The target was the chemotaxis protein CheW from Paenibacillaceae.

Target sequence: MLLEQTQFIEFQIDQERYAFYIEDVQEIIKIQVLKQFPHAIPYVKGVINLRGQIVPVVSLRGLFHYREVEPTKDTRIIFVNHNNSIIGVIVDEVQRVASFSTIQPPPEKVGDMKGSTFVGIGVAEDGLVAIIRIGQIL

Starting minibinder: KKKSKELKILVRMLKDFIKRNSDFFSEEQLEFFEDLLDEVEDSGDDDSPNQLLFTFLVFLIAIGGSMSSEDFEKLMKSFANLVAEFLAEAAQ

Predicted complex (target, then binder):
């Protein structure tokens, strides 16, 4: 569509490039101390009070089966919409707002990411970006 | 009012849910849930019923990996009944 310029929030996990649709993103903040949920699966980190709402926070490294790492100054929480609810996802770094001239369908062999829908591959000048949606994280 | 009647009803239903299902939770998890619900009840800020339900769902799923599948199924059925009851209350 000539009037449509789809934009994304590009981020990284373990130097791999990912993106969410910008309309799915509510807010991005620096990592904060969380109220941790005891004795739970490791990638569910806890909750944060986001403007009066108690929002769960999960680690995308853990969900995608990467090794967990300590937060850095670049670590961010991206708050995304999920069926009229908000979930916070921890990522290693947020890079930019991006547009892709071409979005390729996902290769059939890239179906091993749990908790997300792999939408497609954004083609950028300097490489490929996995476009995902947090639709069935659980 | 900003803190809707629906949210107050849900908080009471979730407190009852925790009590009825207390055998599925550790003492630390029970304390976490009680403190969370007290914060929602006491807060001057608004939470939405849908957000609170989603947050509980995430936590119930998060502990399911340490349960037998039979116990997890029982717990999730109990939660589904709560959700259905709440939606019926909200529709009136």
């Amino acid at each position: 569509m000539l009037l449509e310029q789809t934009q994304f929030i590009e981020f990284q996990i373990d130097q791999e490039r990912y993106a969410f649709y910008i309309e799915d993103v509510q807010e991005i903040i620096k990592i904060q101390v969380l109220k941790q949920f005891p004795h739970a699966i490791p990638y569910v980190k806890g909750v944060i009070n986001l403007r009066g709402q108690i929002v769960p926070v999960v680690s995308l490294r853990g969900l995608f089966h990467y090794r967990e790492v300590e937060p850095t100054k670049d670590t961010r929480i991206i708050f995304v919409n999920h069926n009229n609810s908000i979930i916070g996802v921890i990522v290693d770094e947020v890079q930019r707002v991006a547009s892709f001239s071409t979005i390729q369908p996902p290769p059939e062999k890239v179906g091993d990411m749990k908790g997300s829908t792999f939408v497609g591959i954004g083609v950028a000048e300097d490489g490929l970006v996995a476009i995902i949606r947090i639709g069935q994280i659980l | 009012k900003k803190k809707s009647k629906e949210l107050k009803i849900l908080v009471r239903m979730l407190k009852d849910f925790i009590k009825r299902n207390s055998d599925f939770f550790s003492e630390e998890q029970l304390e976490f849930f009680e403190d969370l619900l007290d914060e929602v009840e006491d807060s001057g800020d608004d939470d939405s019923p849908n957000q609170l339900l989603f947050t509980f769902l995430v936590f119930l799923i998060a502990i399911g990996g340490s349960m037998s599948s039979e116990d997890f199924e029982k717990l999730m059925k109990s939660f589904a009944n709560l959700v259905a009851e709440f939606l019926a209350e909200a529709a009136q």

Every structure and binding outcome described here was predicted by computer rather than measured.

The first variant combined Q51E, I61L and A62E, and computed binding fell sharply. In the starting design, the binder's Gln51 hydrogen-bonded to the backbone of target Ile86, and its Ile61 rested on target Leu138. Binder Ala62 lay against target Phe37 and Val44, with a backbone hydrogen bond to target Ile41. The variant could not be placed reliably, so its contacts were unknown. Forcing a charged glutamate into the alanine's nonpolar surroundings may have been costly, though no substitution was tested alone.

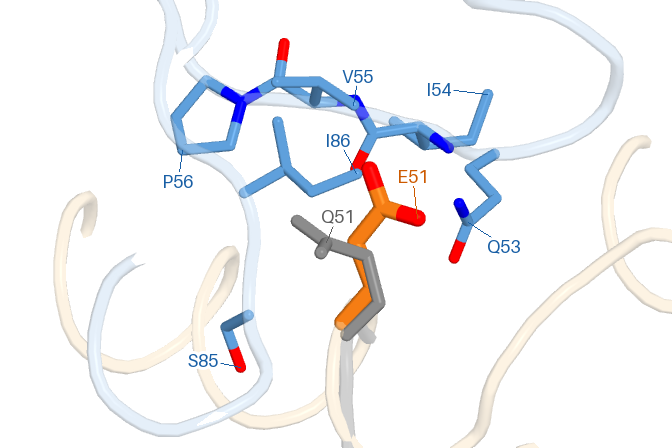
Q51E overlaid on the earlier pose near target Gln53, Ile54 and Ile86, with the old side chain gray, the new one orange and target residues blue. These views use one predicted model apiece and draw its polar contacts as dashes; the text follows the consensus of the predictions, so the two can differ.

With D45E, D47Y, V58P and I63P, computed binding went down. In the binder's loop, Glu45 only grazed target Gly52, and Tyr47 lay against target Gly52, Gln53 and Ile54 without the aspartate's hydrogen bond to the Ile54 backbone. In the binder's third helix, Pro58 kept target Pro56 but lost Val44 and Leu138, while Pro63 lost target Phe37. Proline lacks the backbone NH that a helix needs, so distortion was a plausible cause, consistent with the loss of the bond between binder Ala62 and target Ile41.

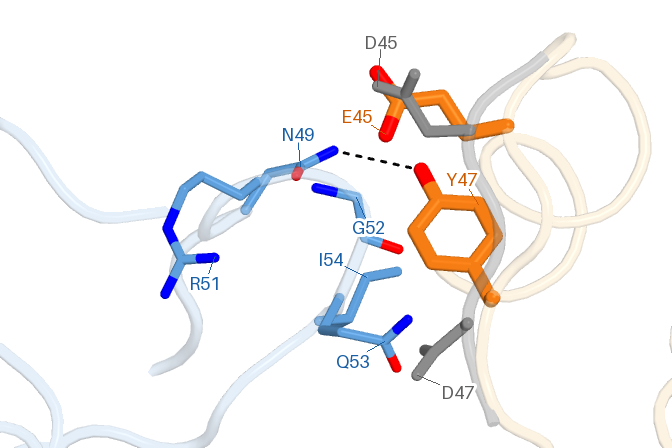
D47Y and D45E beside target Asn49, Arg51, Gly52, Gln53 and Ile54.

F32M, T55W, F59E and I61L together brought a steep drop in computed binding. The binder's Phe32 had covered target Lys35 through Pro38 and Val47, and its Phe59 had met target Phe37, Val44, Gly46 and Val47. Binder Thr55 had hydrogen-bonded to the backbone of target Ile54. No trustworthy pose emerged. Burying a charge at position 59 or crowding position 55 with tryptophan could each have disrupted this largely hydrophobic center.

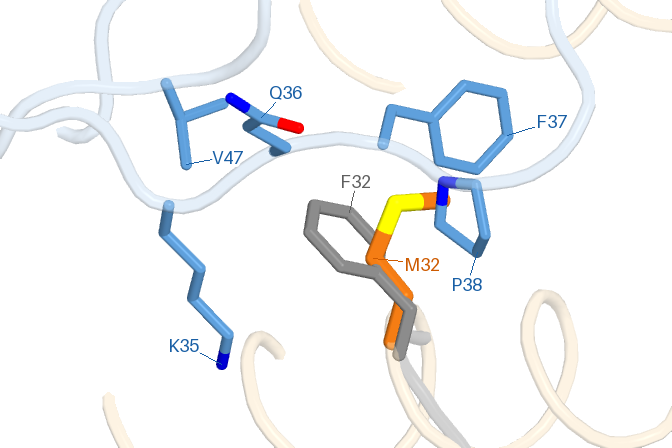
F32M overlaid on the earlier pose, with target Lys35, Gln36, Phe37, Pro38 and Val47.

The next variant carried D46N, F54M and F59A, and computed binding held steady. The binder's Asn46 settled against target Gly52. Its Met54 retained only Ser85 from the phenylalanine's target partners, which had included Pro56, His82 and Ile87, and its Ala59 reached only target Phe37. New contacts, including a backbone hydrogen bond between binder Asn50 and target Ser85, may have compensated. Neither ring appeared indispensable in this combination, but the starting design remained the running best.

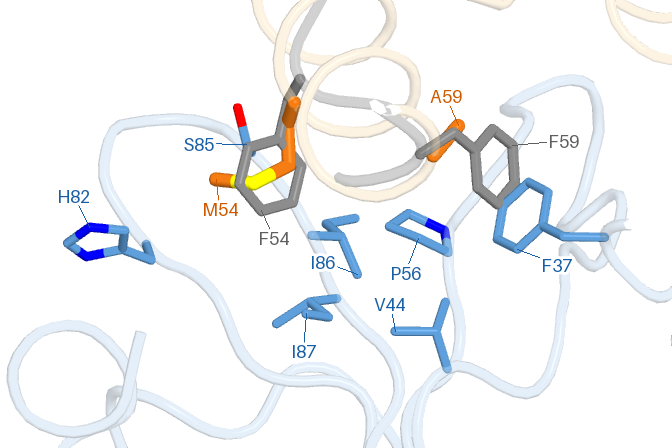
F54M and F59A among target Phe37, Val44, Pro56, His82, Ser85 and Ile87.

Computed binding went up with D46S, D47N and L57Y. The binder's Ser46 sat against target Gly52, which the aspartate had only brushed. Asn47 kept the old hydrogen bond to the backbone of target Ile54 and added one to the backbone of Gly52. An asparagine amide can both donate and accept hydrogen bonds, which suits exposed backbone. Binder Tyr57 made only glancing contact with target Ile137 and Leu138, and a salt bridge appeared between binder Glu39 and target Lys35. The credit could not be divided, and all three substitutions entered the running best.

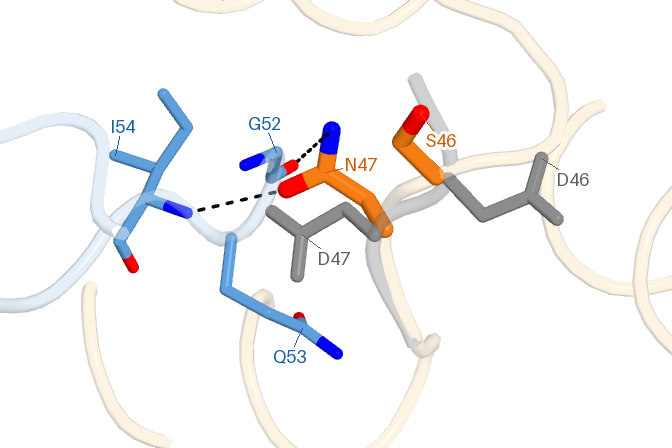
D47N and D46S next to target Gly52, Gln53 and Ile54.

E39R, S46G, F54D and I61M sent computed binding far down. The binder's Arg39 replaced the salt bridge to target Lys35 with two neighboring positive charges, although binder Asp35 picked up that lysine. Asp54 hydrogen-bonded to target Ser85 but gave up the ring's packing on Pro56 and Ile87. Binder Gly46 and Met61 made only faint contacts, and binder Thr55 lost its bond to target Ile54. Charge repulsion and a carboxylate beside a hydrophobic patch were both reasonable suspects.

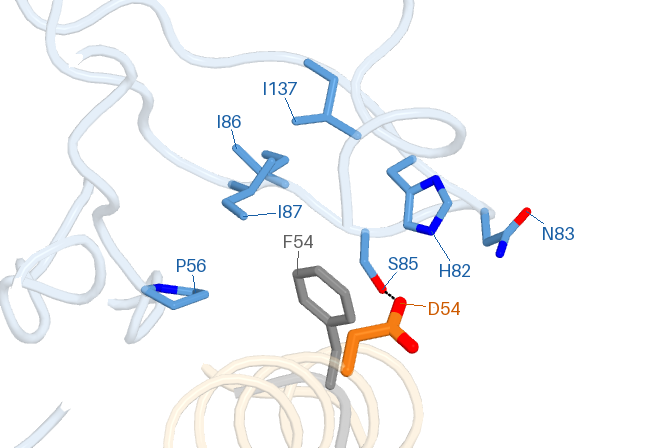
F54D with target Pro56, His82, Ser85, Ile86 and Ile87.

A62G, made alone, raised computed binding and joined the running best. Losing the methyl group removed this binder residue's packing on target Phe37 and Val44, but its backbone hydrogen bond to target Ile41 survived. Meanwhile, target Leu138 exchanged binder Ile61 for binder Phe54 as a partner. Glycine usually destabilizes a helix, and the contacts did not readily explain the gain. Possibly the site was tight enough that having no side chain let the helix seat better.

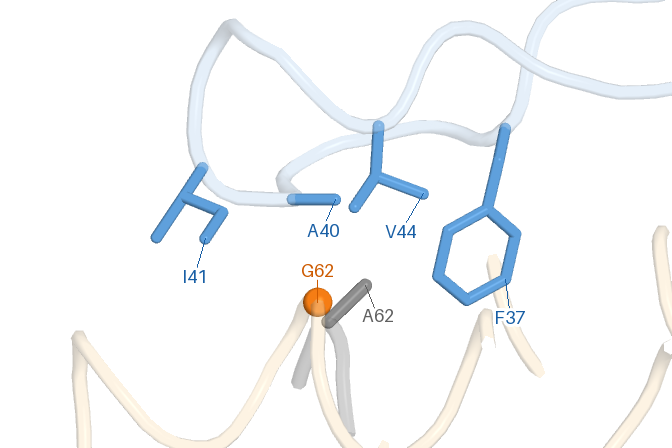
A62G beside target Phe37, Ala40, Ile41 and Val44.

After S26D, E28D and F54L, computed binding was essentially unchanged, and the variant was set aside. The binder's Asp26 formed a hydrogen bond to target His39, and the shorter Asp28 still lay against target Pro38 and His39. Leu54 kept target Pro56 and Ser85 but no longer reached Ile87 or Leu138. Like methionine earlier, a smaller hydrophobic residue seemed tolerable here, although the other substitutions could have masked a cost.

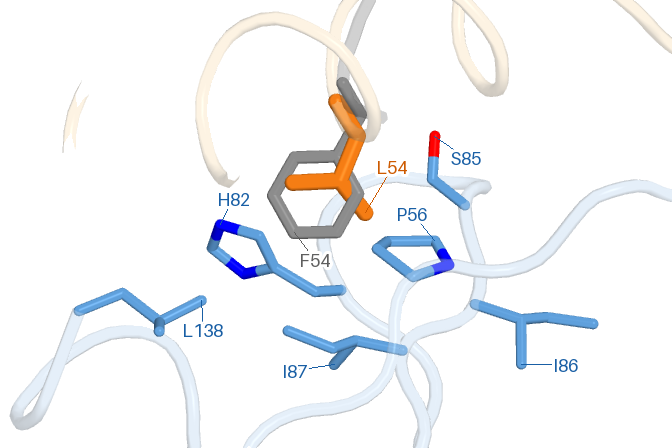
F54L among target Pro56, His82, Ser85, Ile87 and Leu138.

S26D by itself also left computed binding level. Where the binder's serine had scarcely met target His39, the aspartate hydrogen-bonded to it, and binder Glu28 gained a bond to the same histidine. Polar contacts at an interface's edge compete with water, which may be why these earned nothing. The substitution was not kept.

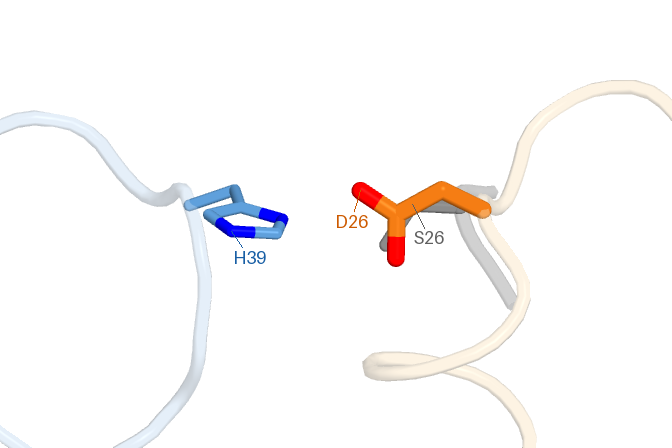
S26D next to target His39.

S46L made no appreciable difference to computed binding. The binder's leucine lay against target Gly52 just as the serine had, and found no new partner. With no further target surface to bury, its extra hydrophobic bulk apparently went unused, and serine stayed.

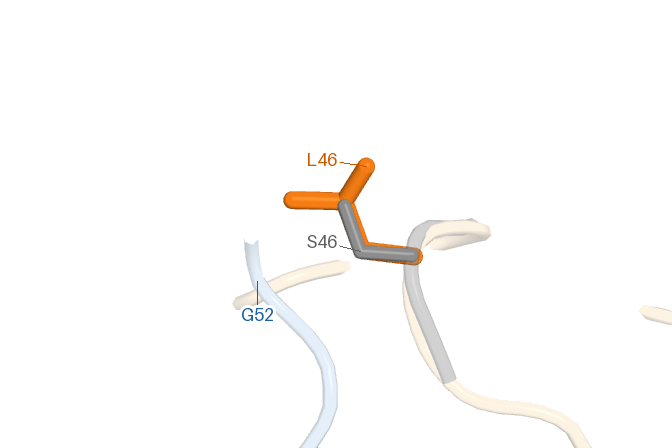
S46L next to target Gly52.

Computed binding stayed about the same with V58L. The longer binder side chain kept target Pro56 and also reached the target's own Val58, but nearby binder Thr55 lost its hydrogen bond to the backbone of target Ile54. The gain and loss may have offset each other, and the running best kept its valine.

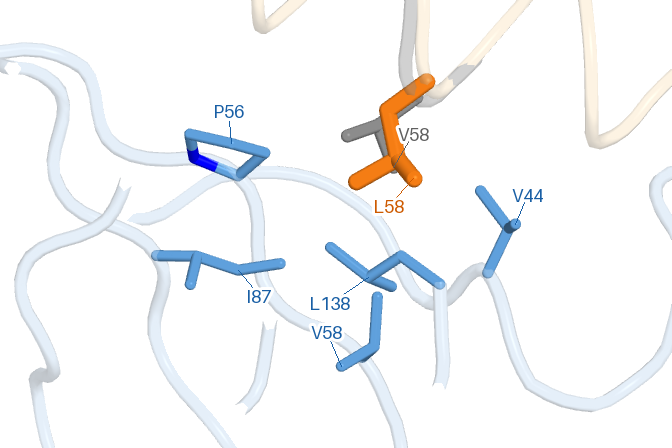
V58L among target Val44, Pro56, Val58, Ile87 and Leu138.

Combining Q29L, S46E and N47F lowered computed binding. The binder's Leu29 still lay on target Phe37 and Pro38 but could not reproduce the glutamine's hydrogen bonds to the backbone of Pro38 and His39. Likewise, Phe47 covered target Gly52 through Ile54 but forfeited the asparagine's bonds. New backbone hydrogen bonds, including one between binder Glu46 and target Gln53, did not rescue the variant. Together with the earlier tyrosine at position 47, this suggested that nonpolar contact was a poor replacement for bonding to exposed target backbone, though neither variant isolated the effect.

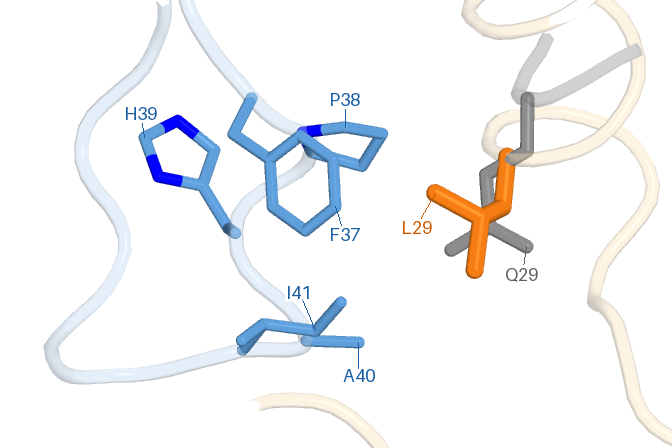
Q29L beside target Phe37, Pro38, His39, Ala40 and Ile41.

S26R produced no real shift in computed binding and was dropped. The binder's arginine lay against target His39, making fuller contact than the serine had. Since a negative and a positive side chain had now given the same result, this peripheral position seemed to contribute little.

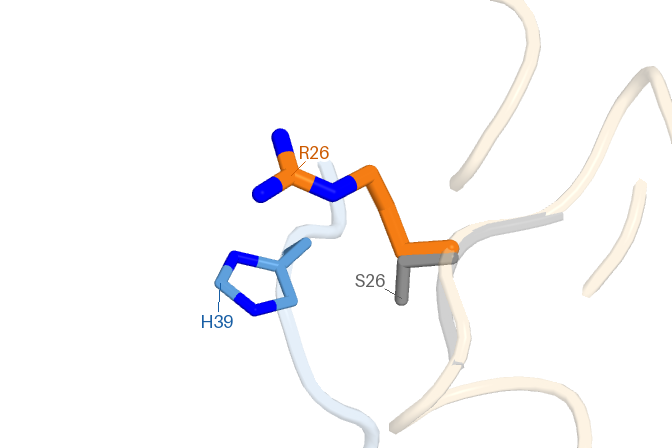
S26R next to target His39.

With F33V, L36K, E39A and V40L, all in the binder's second helix, computed binding plunged. Binder Phe33 had rested on target Phe37, while binder Leu36 and Glu39 had lain against target Ile54, which Val40 only skimmed. The prediction settled on no dependable arrangement for the variant. Shrinking the aromatic residue and putting a lysine against an isoleucine probably undermined hydrophobic packing, and may also have disturbed the binder's own fold.

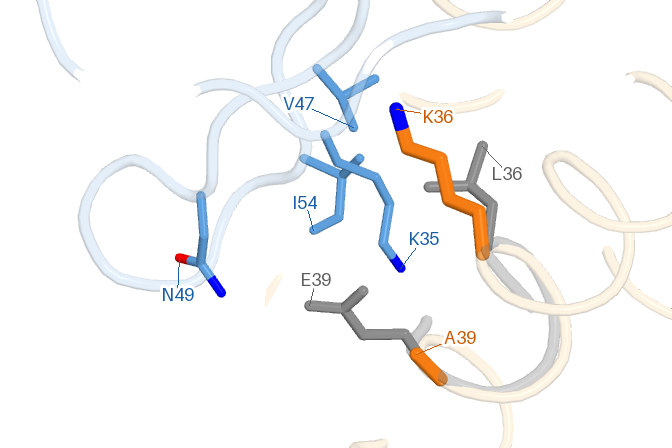
E39A and L36K overlaid on the earlier pose, with target Lys35, Val47, Asn49 and Ile54.

S43Q, S46Q, N50H and F54L left computed binding where it was, and none was carried forward. The binder's Gln43 only brushed target Asn49 and Gly52, Gln46 maintained the contact with Gly52, and His50 made a backbone hydrogen bond with target Ser85. Binder Leu54 retained only Ser85 among the ring's partners. Once again, a variant with an uncharged, hydrophobic replacement at position 54 showed no net penalty despite reduced packing.

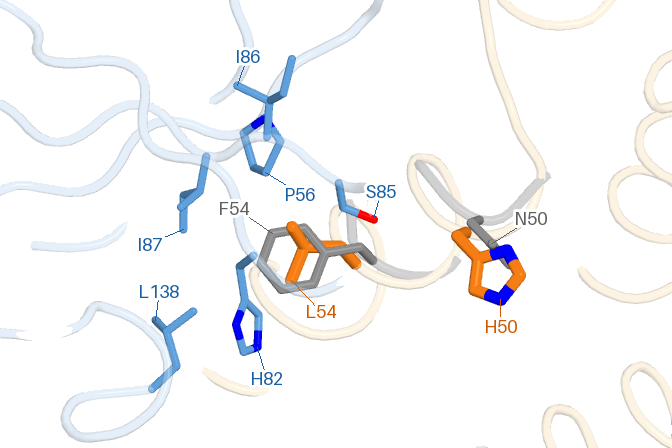
F54L and N50H near target Pro56, His82, Ser85, Ile86 and Ile87.

The variant with K1S, D42N, F59L and L87K showed higher computed binding and became the running best. Only binder position 59 had steady contact with the target. There, leucine kept target Phe37 and Val47 while releasing Val44 and Gly46. Binder Gln29 also lost its bond to the backbone of target His39, so added contact did not explain the rise. Leucine may have fitted more comfortably than the rigid ring, but the other three substitutions could have acted through the binder's fold or charge.

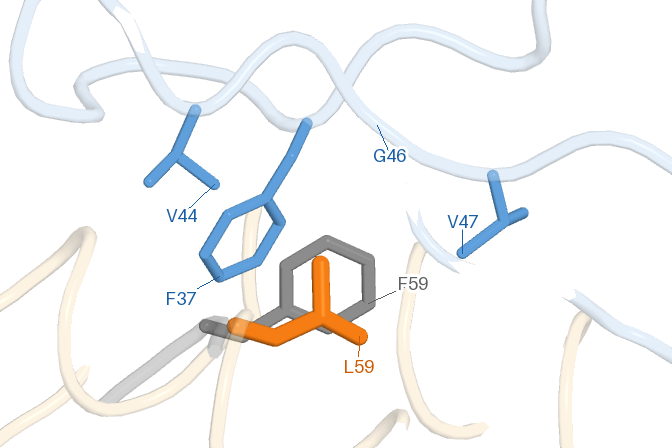
F59L among target Phe37, Val44, Gly46 and Val47.

On its own, F32N brought computed binding down. The binder's asparagine hydrogen-bonded to the backbone of target Gln36 and still touched Phe37, but it lost the ring's packing on Lys35, Pro38 and Val47. The salt bridge between binder Asp35 and target Lys35 disappeared too, as did the contacts of binder Gln29 with target Phe37 and binder Phe54 with target Leu138. Because this substitution stood alone, it gave direct evidence for the value of Phe32, whose broad nonpolar face was apparently worth more than a new hydrogen bond.

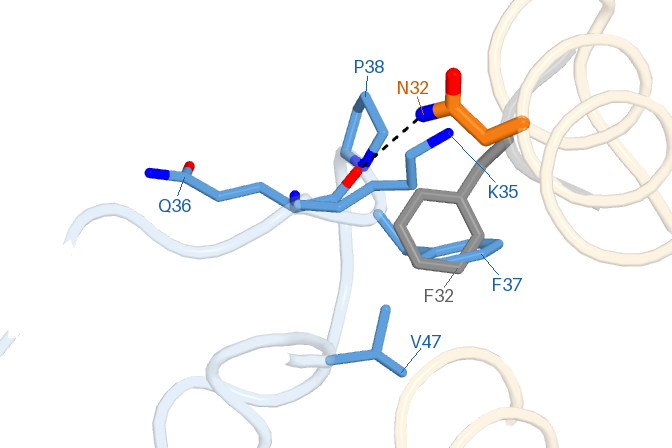
F32N with target Lys35, Gln36, Phe37, Pro38 and Val47.

The best design overall carried K1S, D42N, D46S, D47N, L57Y, F59L, A62G and L87K. Its computed binding was far above that of the starting design, and its interface was predicted with confidence.

Final sequence: SKKSKELKILVRMLKDFIKRNSDFFSEEQLEFFEDLLDEVENSGDSNSPNQLLFTFYVLLIGIGGSMSSEDFEKLMKSFANLVAEFKAEAAQ

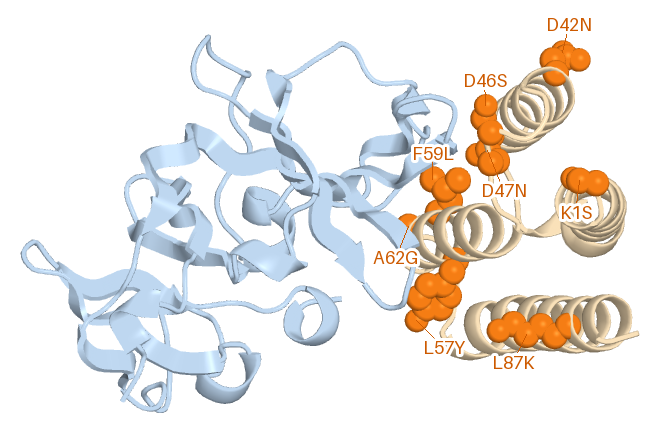
The whole final complex, with the target pale blue, the binder pale orange and the side chains that differ from the start as orange spheres.

The predictions favored a binder that covered the target's Phe37, Val47, Ile54 and Pro56 with hydrophobic side chains. Binder Phe32 had the clearest support, and was accompanied by Phe33, Leu36, Val58, Leu59 and Ile63. Bigger was not always better: leucine served at position 59, and glycine was preferred to alanine at position 62, where the backbone bonded to target Ile41. Binder Phe54 spanned the patch around target Pro56, Ile87 and Leu138, although variants with leucine or methionine there held their ground.

Around this center, the favored design used neutral polar side chains to bond to target backbone: Gln29 to Pro38, Asn47 to Gly52 and Ile54, Gln51 to Ile86, and Thr55 to Ile54. Acidic binder residues at positions 35 and 39 suited the neighborhood of target Lys35 and Asn49, while further changes at binder positions 26 and 46 offered no predicted gain alone.

The predictions argued against a small polar residue at binder position 32. More tentatively, since these substitutions came in groups, they disfavored charges at positions 36, 54, 59 and 62, a positive residue facing target Lys35, prolines in the third helix, and aromatic rings in place of the hydrogen-bonding side chain at position 47.